# Substitutions in a nanobody against an Xre/MbcA/ParS-like antitoxin

The target was an antitoxin Xre/MbcA/ParS-like toxin-binding domain-containing protein from the unclassified Parcubacteria group.

Target sequence: MCEIEGGPPRSPEQVEFLTRITNCLSGTYNSKGILEWFFRAREELKGKSPADILFANSDWKPENPEPQLILQLAQSLCGPGDST

Starting nanobody, numbered sequentially: QVQLQESGGGLVQPGGSLRLSCAASGLTFDLYPMSWYRQAPGKERELVATTLNTGGFIQYADSVKGRFTISRDNAKNTVSLQMNSLKPEDTAVYYCNLLSLTEGGLLEYWGQGTQVTVSS

A model of the two together, with the target as the first chain:
């Protein structure tokens, strides 16, 4: 669960979505690498970083195009949420 | 308990400079990104600058590159934003942010914000 002080509120769906992303990244990166990944500018996001989309504001939904692109980028490192 | 406290905002003329500071209290944060975001009236909050524990990971928004410099003093858990060549479009509330990752997920910490106003 995200602990938030002074920032935009996060819905349970947003928290679950962020958890899916970090779980995918953890197969490739340690904590520092995961955090850096969120701040890297992406051409797929028209020069924005995942942090610009996911952390700067709270009005996005997981099914919106930009969050889905971010998930796809993360899934290239872990595959689509299939259990093993 | 982690707390972030911003300072250094104010009113300045175009072309002027300001230096913002953000002090973190609680656990050490030299392994986690500390960032500045800003929100102008009627606009979405946007990322301005980010730094991680060394000088090796620093990112700036294109609109501030060459004018703003983020720096970090890990001994004092402080991040600063030196803002030079200020323009009216830099007018916003500036928020300090710290992002950490635990086994329970991402944790976000935000300051209360400091107003920067650039007007002639």
């Amino acid at each position: 669960m995200c602990e938030i002080e002074g920032g935009p509120p996060r819905s349970p769906e947003q928290v679950e979505f962020l958890t899916r992303i970090t779980n995918c990244l953890s197969g490739t990166y340690n904590s520092k690498g995961i955090l850096e990944w969120f701040f890297r500018a992406r051409e797929e996001l028209k020069g924005k970083s995942p942090a610009d989309i996911l952390f700067a504001n709270s009005d996005w939904k997981p099914e919106n195009p930009e969050p889905q692109l971010i998930l796809q980028l993360a899934q290239s490192l872990c595959g689509p949420g299939d259990s093993t | 308990q982690v707390q972030l406290q911003e300072s250094g905002g104010g009113l300045v003329q175009p072309g002027g400079s300001l230096r913002l500071s953000c002090a973190a209290s609680g656990l050490t944060f030299d392994l986690y990104p500390m960032s500045w975001y800003r929100q102008a009236p009627g606009k979405e909050r946007e990322l301005v600058a980010t730094t991680l524990n060394t000088g090796g990971f620093i990112q700036y928004a294109d609109s501030v590159k060459g004018r703003f410099t983020i720096s970090r003093d890990n001994a004092k858990n402080t991040v600063s934003l030196q803002m030079n060549s200020l323009k009216p479009e830099d007018t916003a509330v500036y928020y300090c942010n710290l992002l950490s990752l635990t086994e329970g997920g991402l944790l976000e910490y935000w300051g209360q914000g400091t107003q920067v106003t650039v007007s002639s």

All structures and effects were computed, and none was measured by experiment.

1. The first design combined F57I in CDR2 with E108D in CDR3. F57 lay against the target's E36 and F39, while E108 met its I4 and F55, paired backbones with E3 and formed a salt bridge to R10. The substitutions severely compromised predicted affinity and were dropped. I57 made no stable contact and D108 kept only the salt bridge, suggesting that these shorter side chains fell short of the nonpolar surface.

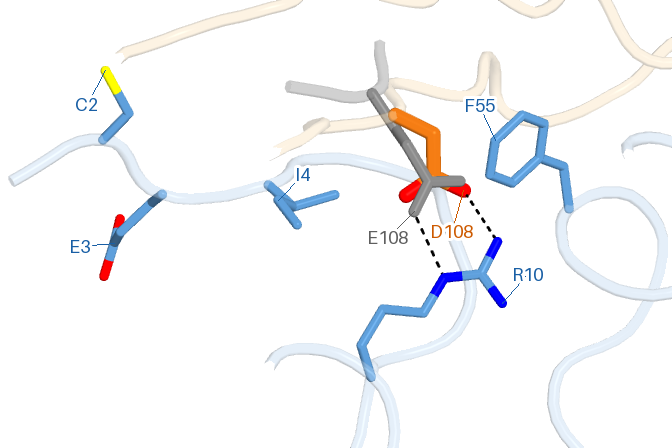
E108D near the target's I4, R10 and F55, with the old side chain gray, the new one orange and target residues blue. Throughout, dashed lines are the polar contacts of just the one model drawn; the text counts only contacts that most of the models share.

2. G105R replaced a CDR3 glycine that had no stable target contact. Given this substitution, the binder was predicted to bind better, and it became the running best. R105 made no stable contact either, but the neighboring G104 gained a backbone hydrogen bond to the target's T22. Losing a flexible glycine may have settled the loop.

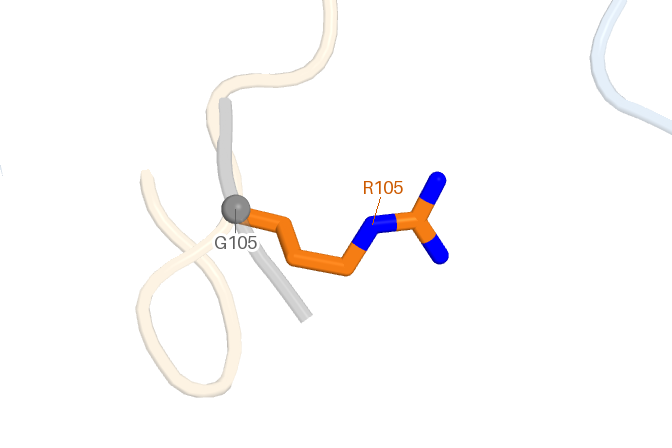
G105R, with no target residue near enough to be drawn.

3. L31S and P33L changed CDR1, where L31 rested on the target's S31, K32 and L35, and P33 on its L35 and F39. The pair appeared inconsequential for predicted binding and was not kept. L33 preserved the proline's contacts while the new serine only grazed the target, so leucine at 31 seemed dispensable here.

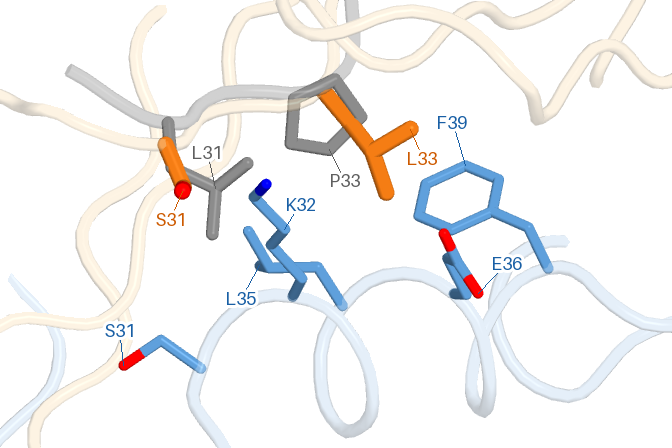
L31S and P33L beside the target's S31, K32, L35 and F39.

4. S100L was paired with E108D in CDR3. S100 brushed the target's L35, and E108 engaged its R10 and F55. As modeled, the pair impaired binding and was discarded. L100 found no stable partner, and D108 again held R10 but lost F55, hinting that charge pairing was not enough.

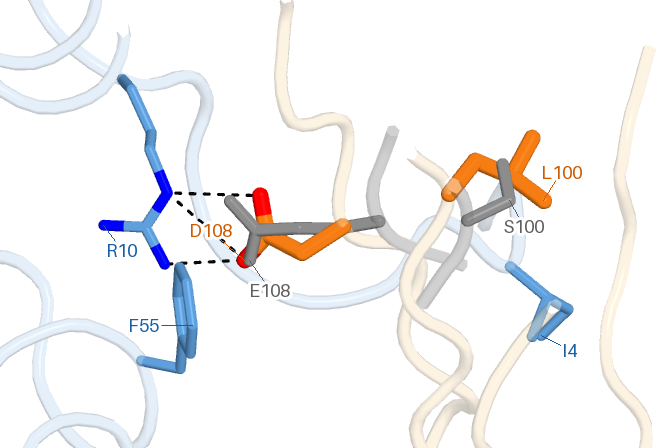
S100L and E108D, with the target's I4, R10 and F55.

5. Next came S35V (CDR1), T50I and L52A (CDR2), and L99V (CDR3). S35 skimmed the target's F39 and T50 sat against it; L52 met the target's K32 and E36, and L99 its L35, F39 and F55. Relative to the running best, the set was predicted to strongly disfavor complex formation. V35 and I50 contacted F39, but V99 retained only L35, A52 scarcely reached E36, and the binder's L31 lost its contacts. Shortening the two leucines plausibly cost more than was gained.

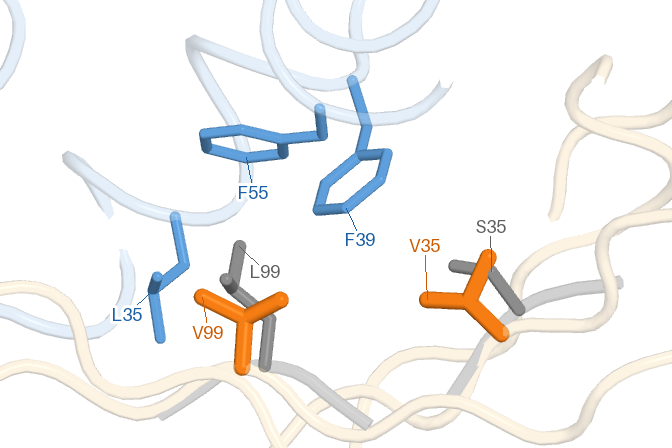
S35V and L99V near the target's L35, F39 and F55.

6. P33L returned with F57M. P33 touched the target's L35 and F39, and F57 its E36, F39 and R40. The substitutions spared predicted affinity, and the running best stood. L33 kept F39 and M57 kept E36 and F39, so a long, flexible nonpolar side chain could apparently stand in for the ring.

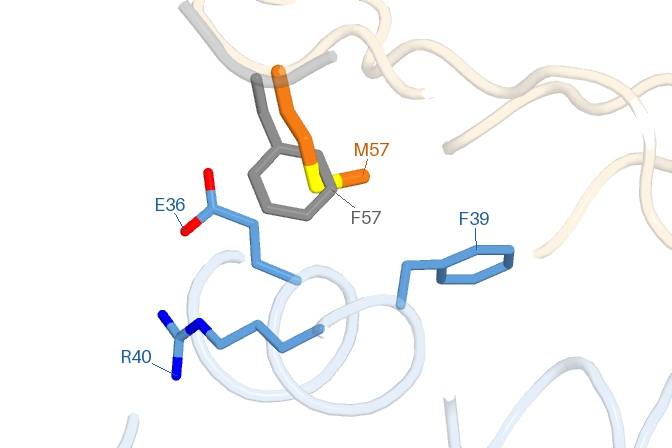
F57M beside the target's E36, F39 and R40.

7. T54S in CDR2 accompanied S100N, G104I and L106G in CDR3. T54 and S100 grazed the target's K32 and L35 respectively, G104 hydrogen-bonded to its T22, and L106 nestled among its L18, T22, F38 and F55. With these changes, the binder was expected to bind far worse, and they were abandoned. It could not be placed reliably on the target. Removing the L106 side chain was a plausible cause, though not an isolated one.

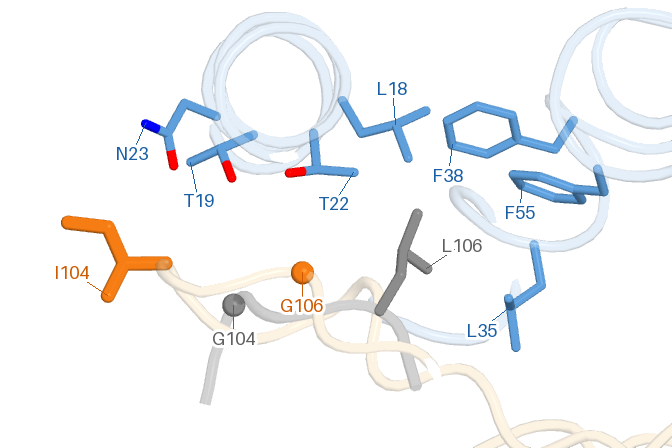
G104I and L106G near the target's L18, T22, N23, F38 and F55.

8. This design carried L31W, S35W, L52Q and L99V. The binder's L31 and L52 both touched the target's K32, while S35 skimmed its F39 and L99 spanned its L35, F39 and F55. The combination appeared highly detrimental to predicted binding and was dropped. No dependable binding mode emerged, leaving crowding by the tryptophans and lost leucine contacts as possible reasons.

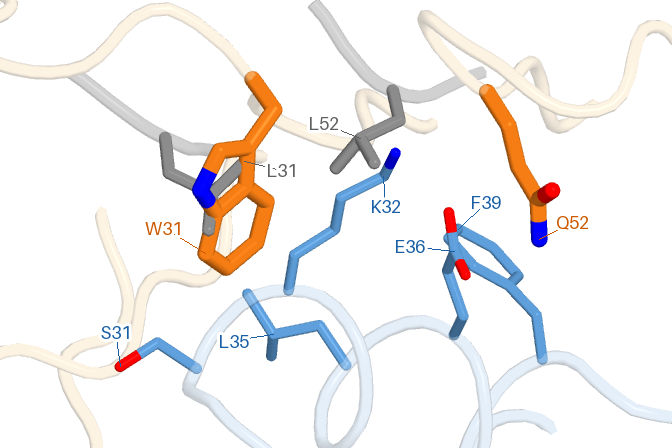
L31W and L52Q by the target's S31, K32, L35 and E36.

9. T50L alone changed the CDR2 threonine lying against the target's F39. In the model it greatly impaired binding, and threonine stayed. The complex had no well-defined arrangement. The site may require threonine's compact shape, its hydroxyl, or both.

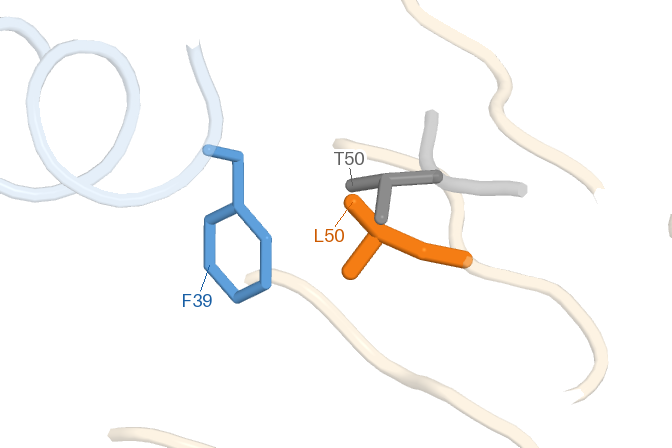
T50L next to the target's F39.

10. L31W, F57L, L99R and S100Y were made together. L31, L99 and S100 all bordered the target's L35, while F57 and L99 flanked its F39. Compared with the running best, the set was predicted to heavily disfavor the complex, and no trustworthy placement was found. Putting a charged arginine against the target's L35, F39 and F55 would probably be costly, but the other changes could have contributed.

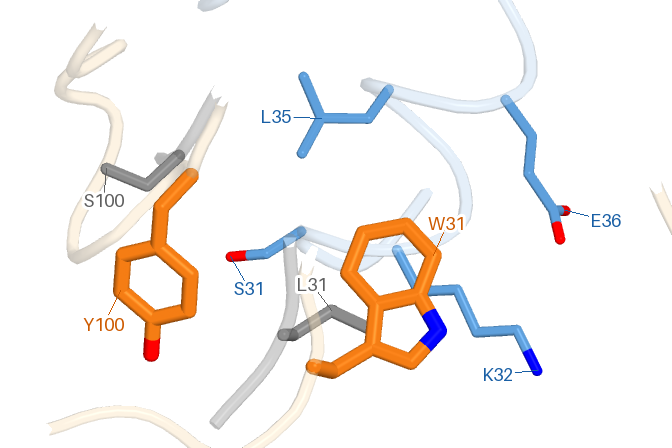
L31W and S100Y near the target's S31, K32, L35 and E36.

11. G104A and L106G altered the CDR3 residues that hydrogen-bonded to the target's T22 and occupied its L18, T22, F38 and F55 pocket, respectively. They sharply compromised predicted affinity and were not retained. The binder's position was again uncertain. Glycine at 106 would leave that largely hydrophobic pocket empty, probably a greater disturbance than the methyl group added at 104.

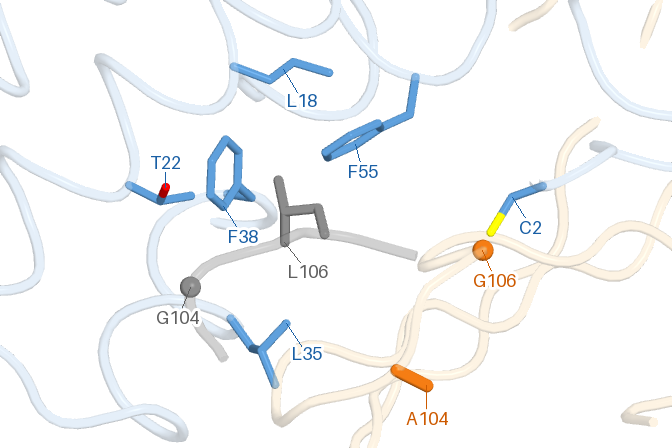
G104A and L106G superimposed on the earlier design's pose, with the target's L18, T22, F38 and F55.

12. F57Y and Q59Y changed CDR2, where F57 covered the target's E36, F39 and R40, and Q59 lightly touched its F39, R40 and A41. So modified, the binder was expected to bind about as well, and the running best remained. Both tyrosines made only glancing contacts, and the binder's L31 lost its own. The contacts did not explain why so little changed.

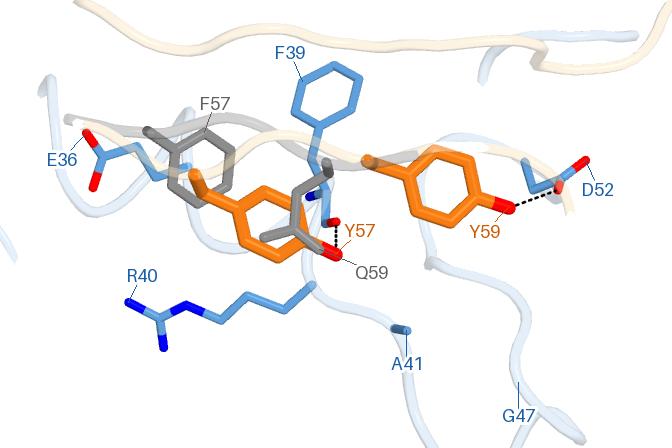
F57Y and Q59Y near the target's F39, R40, A41 and D52.

13. T50V and L106V replaced the residues against the target's F39 and in its L18, T22, F38 and F55 pocket. The pair appeared very harmful to predicted binding and was discarded. V50 had no stable contact, and V106 reached only L18, although the binder's L101 picked up F38. Valine was probably too short at 106. At 50 it matched threonine's size, so the hydroxyl may have mattered.

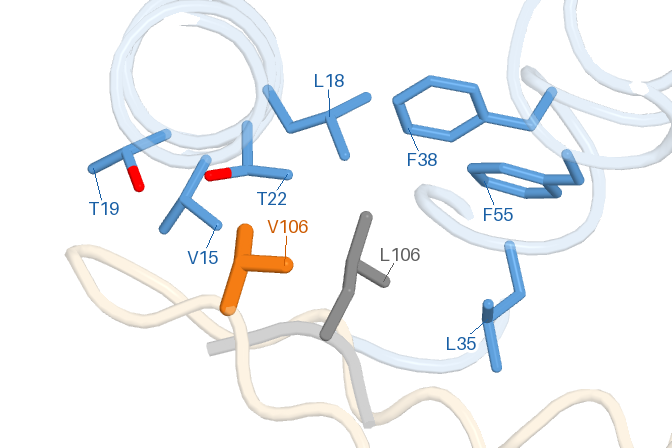
L106V among the target's L18, T22, F38 and F55.

14. P33F, L52Y, F57Q and E108Q came together. P33 touched the target's L35 and F39, L52 its K32 and E36, F57 its E36, F39 and R40, and E108 its R10 and F55. As modeled, the set impaired binding and was not kept. F33 added E36, but Y52 lost K32 and Q57 had no stable contact. Q108 hydrogen-bonded to R10 and the F55 backbone. These polar bonds perhaps could not repay the lost packing.

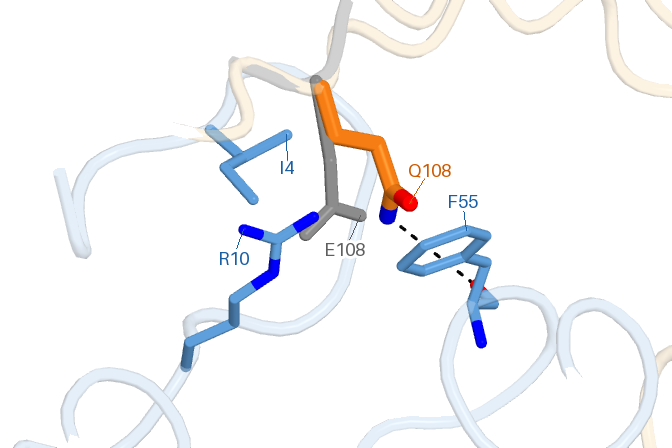
E108Q with the target's I4, R10 and F55.

15. L106Q alone changed the CDR3 leucine seated among the target's L18, T22, F38 and F55. Relative to the running best, it was predicted to strongly disfavor complex formation, and leucine stayed. No reliable complex was obtained. Glutamine has ample length, so its polar amide was probably unsuited to the pocket. With the glycine and valine designs, this suggested a need for both reach and hydrophobicity.

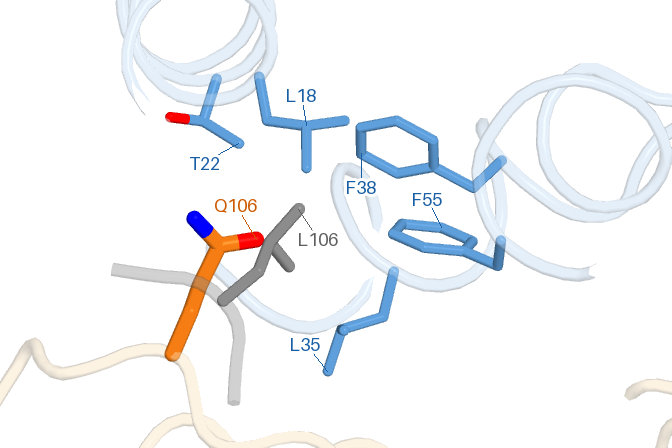
L106Q overlaid on the earlier design's pose, with the target's L18, T22, F38 and F55.

16. S100A and E108M changed the CDR3 serine that brushed the target's L35 and the glutamate that engaged its R10 and F55. They boosted predicted affinity, giving a new running best. A100 still only brushed L35, M108 kept F55 without the salt bridge, and the binder's R105 reached the target's M1. Nonpolar contact with F55 thus seemed more useful than charge at 108, although alanine may have shared the credit.

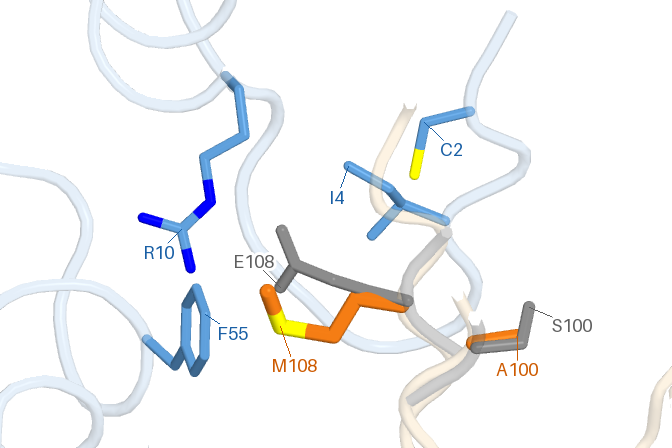
S100A and E108M, with the target's I4, R10 and F55.

17. P33A in CDR1 joined E103H, G104S and L107P in CDR3. P33 lay on the target's L35 and F39, E103 had no stable contact, G104 hydrogen-bonded to its T22, and L107 grazed its M1. Given these substitutions, the binder was predicted to bind better, and all were kept. A33 retained F39 and H103 remained free. S104 kept the T22 bond and added one to N23, while P107 lightly touched E3 and R10. The binder's L106 gained a backbone hydrogen bond to R10, and M108 contacted I4. Proline may have stiffened the loop helpfully, but no substitution was tested alone.

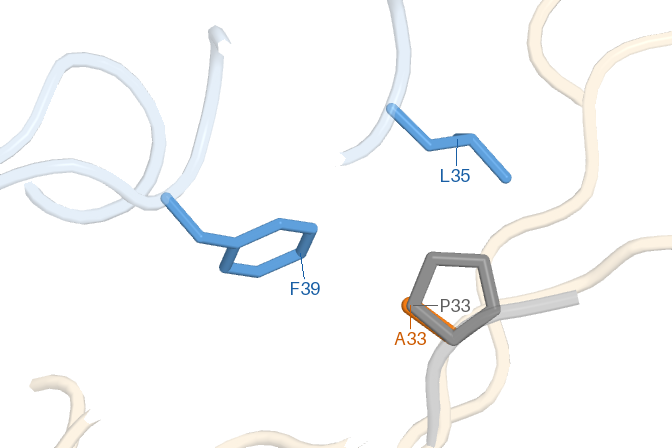
P33A beside the target's L35 and F39.

Design 17 was the best overall, predicted to bind far better than the start through a confidently modeled interface. It carried P33A, S100A, E103H, G104S, G105R, L107P and E108M.

Final sequence: QVQLQESGGGLVQPGGSLRLSCAASGLTFDLYAMSWYRQAPGKERELVATTLNTGGFIQYADSVKGRFTISRDNAKNTVSLQMNSLKPEDTAVYYCNLLALTHSRLPMYWGQGTQVTVSS

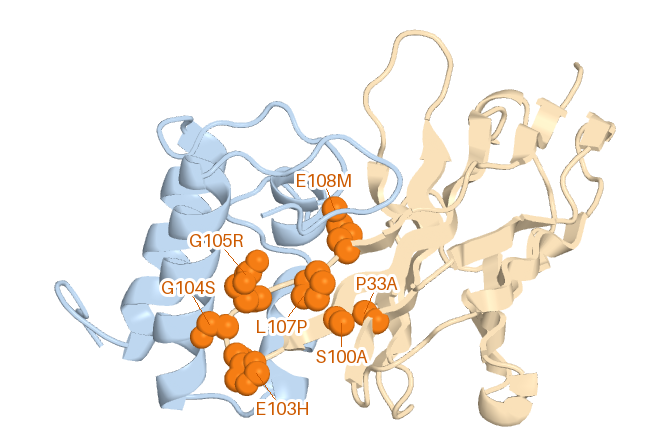
The final complex, with the target pale blue, the binder pale orange and side chains differing from the start as orange spheres.

The predictions favored a binder that covered the target's hydrophobic helical surface. The clearest preferences were leucine at 106, among the target's L18, T22, F38 and F55, and threonine at 50, against its F39. Combined substitutions also supported leucine at 99, across the target's L35, F39 and F55, and a long nonpolar residue at 108, against its I4 and F55. Position 57 tolerated aromatic residues or methionine, and 31 and 33 allowed some variety.

Polar contacts completed the final model: the binder's S104 bonded to the target's T22 and N23, R105 formed a salt bridge with its E3, and the backbones of M108 and W110 paired with its N-terminal segment. The predictions argued against shortening 106 or making it polar, replacing T50 with an aliphatic residue and, less conclusively, shortening or charging 99 or placing aspartate at 108.